The starting design is a 90-residue minibinder that lays two helices against a helical face of Avd, a bacterial diversity-generating retroelement protein. The structures and outcomes here all come from computational prediction, and none is a laboratory measurement.

Target: MSNKEIKIIPVLYDLILWYSPKISQYPKKFKYTIGDRITNSMLEILETVIEAKYSSDQKSDFLRKANLHLEKLRFLVRLSKDLQCISIKSFEYAANKINEIGRMIGGWEKYSRQKENGQKI

Starting design: MEEEEEEEEEEEEFLEIIESFLERAKRELKKMKNPEHRKIVLKLFQKVLEIILKVAKRYGGGREDLQEELEDQLEAFKKFAKEEEEEEEQ

Folding the sequences together gives this model.
Amino acid sequence: MSNKEIKIIPVLYDLILWYSPKISQYPKKFKYTIGDRITNSMLEILETVIEAKYSSDQKSDFLRKANLHLEKLRFLVRLSKDLQCISIKSFEYAANKINEIGRMIGGWEKYSRQKENGQKI
Amino acid sequence: MEEEEEEEEEEEEFLEIIESFLERAKRELKKMKNPEHRKIVLKLFQKVLEIILKVAKRYGGGREDLQEELEDQLEAFKKFAKEEEEEEEQ
Repeated sequence: MSNKEIKIIPVLYDLILWYSPKISQYPKKFKYTIGDRITNSMLEILETVIEAKYSSDQKSDFLRKANLHLEKLRFLVRLSKDLQCISIKSFEYAANKINEIGRMIGGWEKYSRQKENGQKI
Repeated sequence: MEEEEEEEEEEEEFLEIIESFLERAKRELKKMKNPEHRKIVLKLFQKVLEIILKVAKRYGGGREDLQEELEDQLEAFKKFAKEEEEEEEQ
């Protein structure tokens, strides 16, 4: 019944597939600095979300880590717009996807924390 | 019993999601005409698969068929990447 918690992965894949070609087109001075950090942030979110999938009793901890990586990604995407590495339209799309992922992480984290703290109701 | 069936269904859904990602990734790579841009995106997608395999091996517990399928997909993707690189050098 509550085994539907792993819907974040398709949305994250959508973002990875969409954003990767844009990183490849960053100006060279930003591609291997800011671009690499964006890549690493997306991979860190993916890794921690999958770790949460497999965790039996620490899902909320992994999901809080995923949320910290998501905030780093949000900052780097805004920085990319400010440095004109991506258009305003691309920034808005990425920000909306980041917000969608954030709502999913937050909901799953809250559910997992309540389940892990079952004695407190 | 019901928990075991739900776990099997979740793992099958996870595998389908990964397969869908790989097909979409190959389609996106074929649309890219700049070989240096394609190489960057190829390496990124390869890292995605490596992360999935790493976590499945570390935490996946006992699903050797899942791990073997993921390893096969990673090797096939590496062969795909090498063939794309060699074609463009010719």

On the binder's first helix, F14, I17 and F21 cover target I9, P10, Y13 and L17, while R24 pairs with target D14. The second helix runs from H37, beside target S24, to Y59, beside target Y54. Each substitution is made in the binder, on the current lead, meaning the best design so far.

R58K alters an arginine that only grazes target E51. Predicted binding is unchanged. The lysine keeps the positive charge and the same marginal contact, which probably explains the tie, and the lead stays as it is.

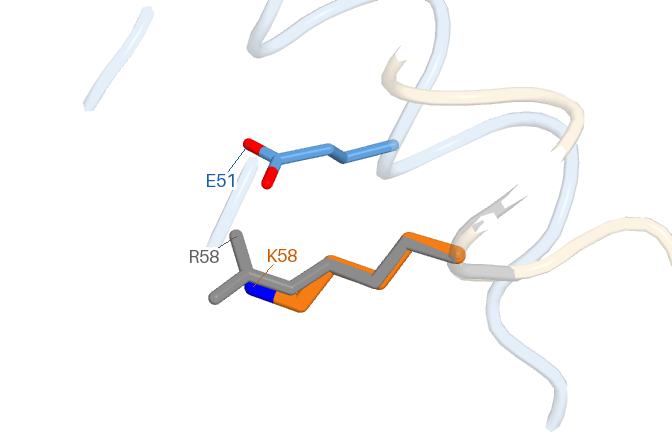
R58K near target E51, with the old side chain in gray, the new one in orange and target residues in blue. Only one of the repeated predictions is pictured each time, with dashes for its possible hydrogen bonds; a bond that most other predictions lack is treated as absent in the text.

E6W/E13A/K47E/V55T replaces two glutamates without steady target contacts, a lysine lying against target L43, and a valine nestled among target I50, E51 and Y54. The variant is strongly disfavored by the calculation, and no reliable pose emerges. A hydroxyl at 55 may suit that largely nonpolar pocket poorly, and a glutamate at 47 could repel target E47, but the causes cannot be separated.

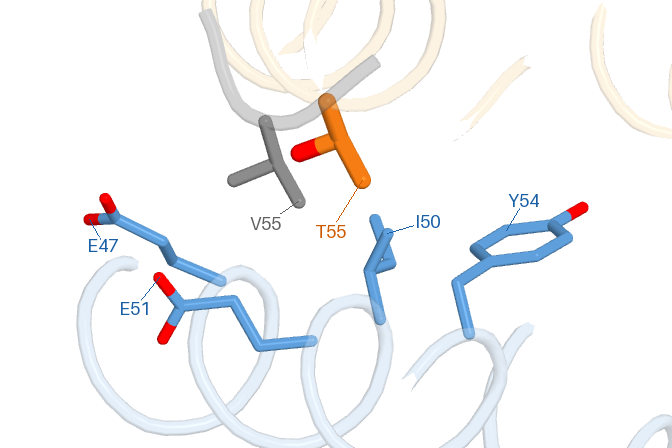
V55T with target E47, I50, E51 and Y54.

I51W changes an isoleucine resting on target L43 and E47. Predicted affinity is far lower, and the binder's placement becomes uncertain. The indole is probably too large for this spot in the middle of the interface.

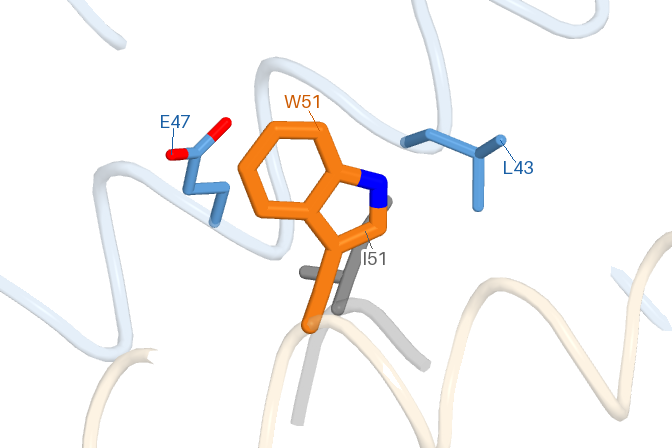
I51W with target L43 and E47.

H37N replaces a histidine that touches target S24 and Q25 and hydrogen-bonds to the backbone of that serine. Predicted binding is reduced. The asparagine still hydrogen-bonds to target S24 but no longer reaches Q25, and binder I40, F45 and V48 each lose some packing. The ring may help seat this end of the helix.

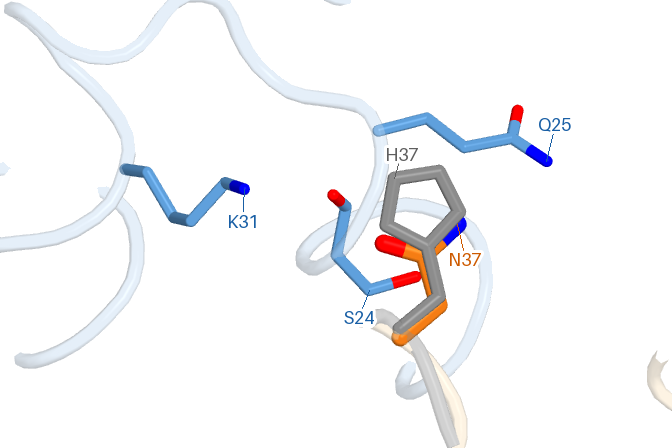
H37N with target S24, Q25 and K31.

K54L exchanges the lysine that forms a salt bridge with target E47. The variant is far inferior by the score, with no dependable binding mode. Leucine cannot pair with a carboxylate, so the charge pairing likely matters.

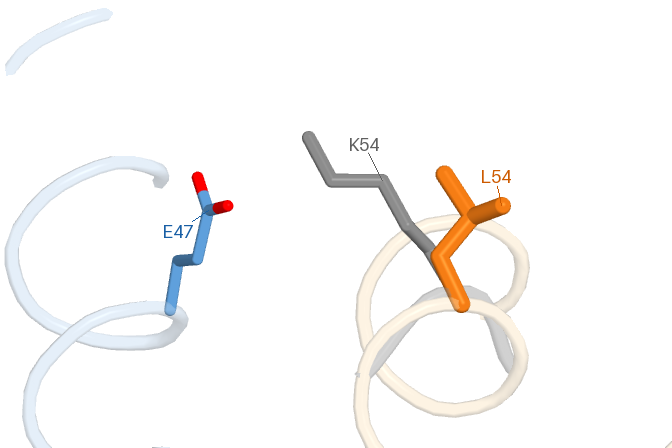
K54L with target E47.

V48A shortens a valine in contact with target I16 and L46. This is predicted to impair binding, and the model cannot settle on a pose. Losing two methyl groups plausibly leaves a gap in the hydrophobic center.

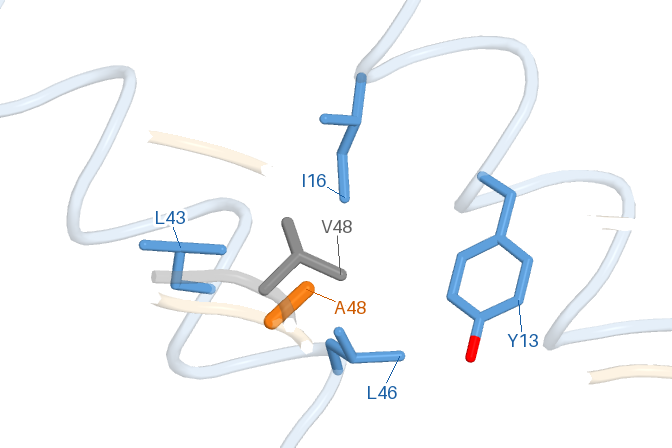
V48A with target Y13, I16, L43 and L46.

E10P replaces a glutamate close to the like-charged target E5. The calculation disfavors it. Proline meets target Y54, while binder F14 moves from target I9 and K53 to Y54, and binder I17 trades target P10 for I9. Proline may distort the first helix, outweighing any relief from repulsion.

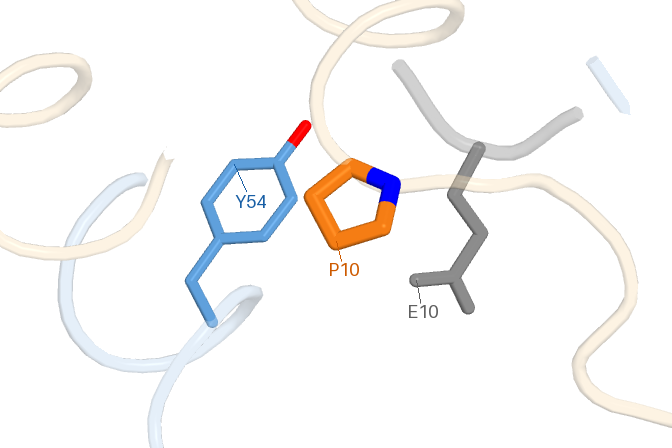
E10P with target Y54, the old binder laid onto the new pose.

In F14S/I40L/A56G/Y59R, the old phenylalanine contacts target I9 and K53, the isoleucine target S24 and K31, and the tyrosine target E51 and Y54, while the alanine just brushes target Y54. Predicted affinity is much lower, and no trustworthy pose is found. Glycine could weaken the helix and arginine gives up aromatic packing, though no single substitution can be blamed.

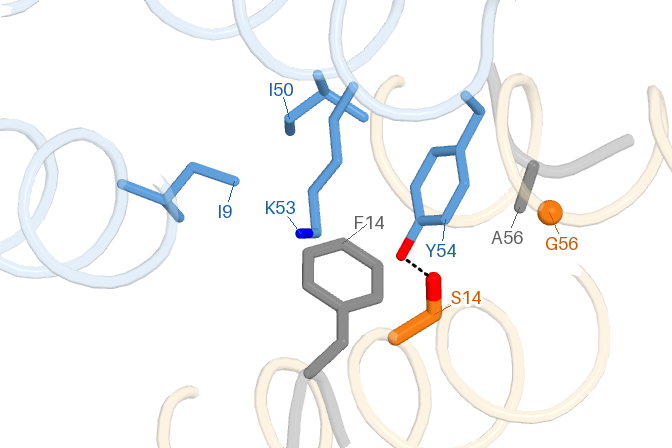
F14S and A56G with target I9, I50, K53 and Y54.

E6K/E10S/F14K/I18D changes the glutamate near target E5, another with no steady partner, the phenylalanine against target I9 and K53, and an isoleucine skimming target Y13. Predicted binding is sharply reduced, leaving the pose unresolved. Lysine near target K53 and aspartate beside a hydrophobic patch are both possible causes.

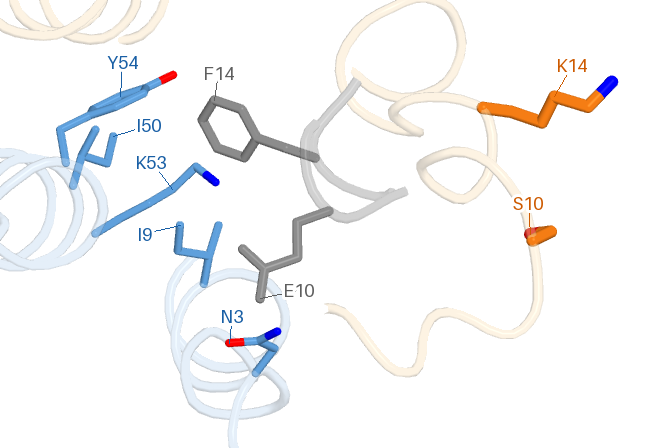
F14K and E10S with target N3, I9, I50, K53 and Y54, the variant laid onto the earlier design's pose.

F21W/V41A/F45G/A56L alters the phenylalanine on target Y13 and L17, the valine on target S20, the phenylalanine on target L17 and S20, and the alanine near target Y54. It is inferior by the score. Leucine now lies against target Y54, but tryptophan keeps only target Y13, and the small residues at 41 and 45 hardly reach the target. Thinner coverage of target L17 and S20 may be the cost.

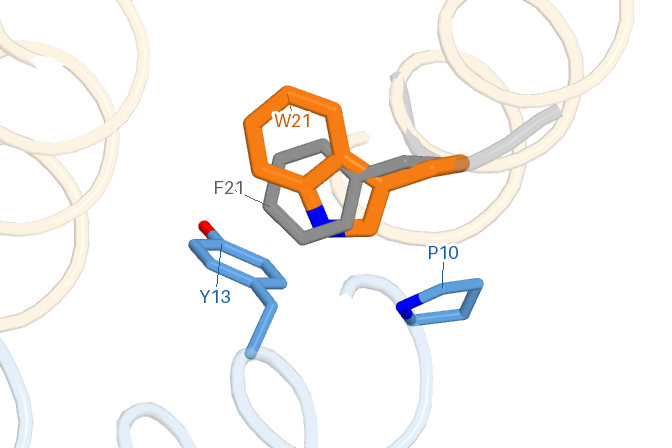
F21W with target P10 and Y13, the old binder laid onto the new pose.

L44V trims a leucine touching target S20 and T39. Predicted affinity is higher, and this variant becomes the current lead. Valine keeps only target T39, while binder F45 gains target I16 and binder A56 settles against target Y54. The shorter side chain may let the helix sit closer.

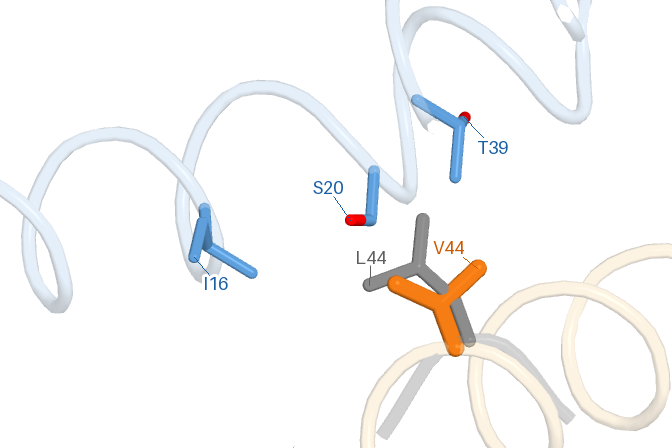
L44V with target I16, S20 and T39.

F14S, now on its own, replaces the ring lying against target I9 and K53. It is predicted to improve binding and is carried forward. Serine hydrogen-bonds to target K53, and binder I52 shifts from target I50 to Y13, although binder E11 loses a salt bridge to target K53 and binder A56 leaves target Y54. A small polar group seems to suit this edge, suggesting that the earlier variant containing F14S suffered from its other substitutions or its different background.

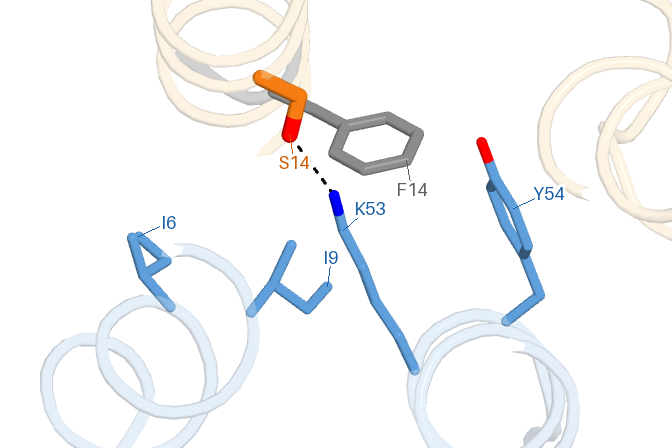
F14S with target I6, I9, K53 and Y54.

E28H changes a glutamate with no steady target contact. The calculation strongly disfavors the variant. Histidine reaches target L17 and the pose shifts: binder F21 and R24 lose that leucine, and binder I17 loses target Y13. The new contact apparently displaces better ones.

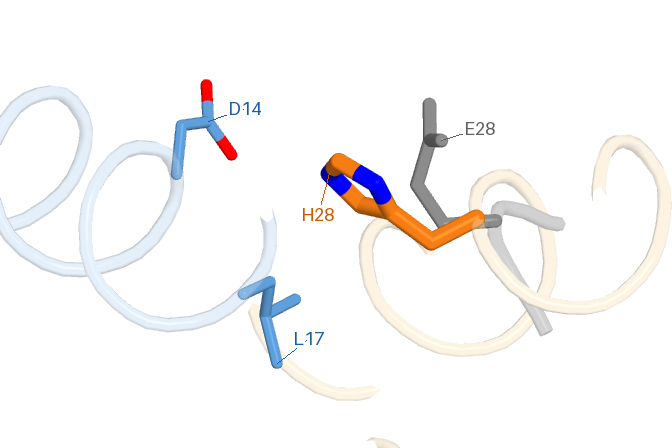
E28H with target D14 and L17, the old binder laid onto the new pose.

V41Q lengthens the side chain that meets target S20. Predicted binding is greatly reduced. Glutamine touches both target S20 and P21, but binder F45 comes away from target I16 and S20. The longer, polar side chain may prop the helix away from the surface.

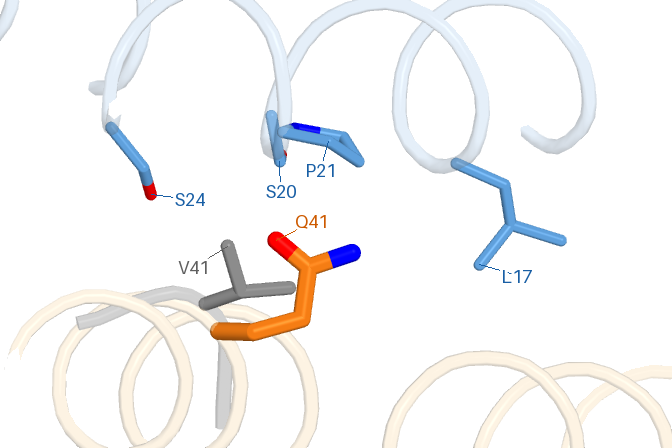
V41Q with target L17, S20, P21 and S24.

Y59F removes the hydroxyl from the ring against target E51 and Y54. The variant is about level by the score and is not kept. Phenylalanine retains those partners and adds target F62, so the hydroxyl appears dispensable.

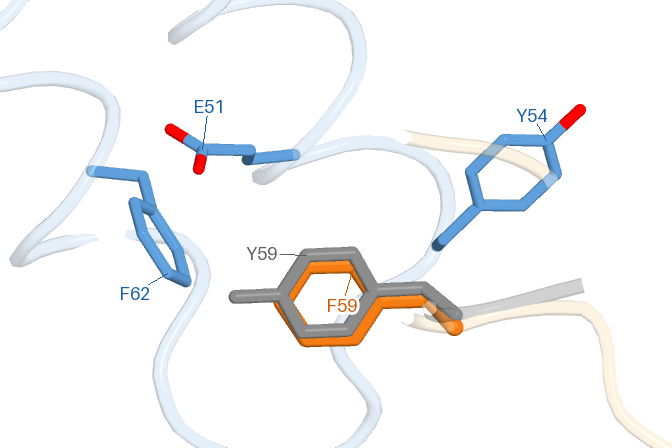
Y59F with target E51, Y54 and F62.

S20D/E36K/I40A/R58K changes a serine and a glutamate without steady contacts, an isoleucine now touching target S24 and Y32, and an arginine now salt-bridged to target E51. The calculation favors the variant, and it becomes the current lead. None of the new residues contacts the target steadily, so the contacts do not explain the gain. R58K alone was neutral in the starting design, and the others are not isolated.

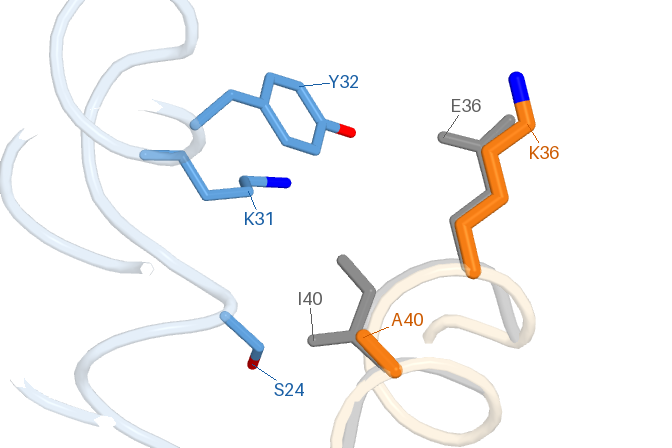
I40A and E36K with target S24, K31 and Y32.

The best design overall carries F14S/S20D/E36K/I40A/L44V/R58K. It is far superior to the start by the score, and its interface is predicted with confidence.

Final design: MEEEEEEEEEEEESLEIIEDFLERAKRELKKMKNPKHRKAVLKVFQKVLEIILKVAKKYGGGREDLQEELEDQLEAFKKFAKEEEEEEEQ

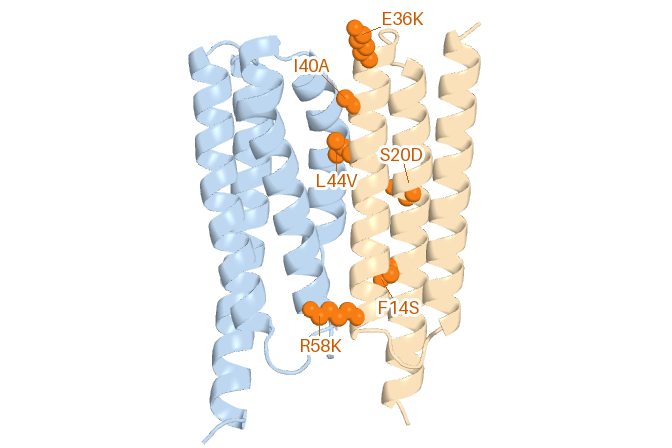
The final complex, with the target in pale blue, the binder in pale orange and side chains that differ from the start as orange spheres.

The predictions favor a closely fitted hydrophobic strip on the binder. Its I17, F21, F45 and I52 cover the region around target Y13 and L17, while compact, branched side chains at binder 41, 44, 48, 51 and 55 follow the surface from target S20 past L43 and L46 to I50. Either tyrosine or phenylalanine serves at binder 59, against target Y54.

Around that strip, the favored design has polar partners: binder S14 for target K53, binder H37 for the backbone of target S24, and binder K54 for target E47. Binder R24 also pairs with target D14, though it is never varied. The calculations argue against tryptophan at binder 51, glutamine at 41, alanine at 48, asparagine at 37, leucine at 54, proline at 10 and histidine at 28. An added contact is not in itself a predicted gain, especially when it comes at the expense of the central packing.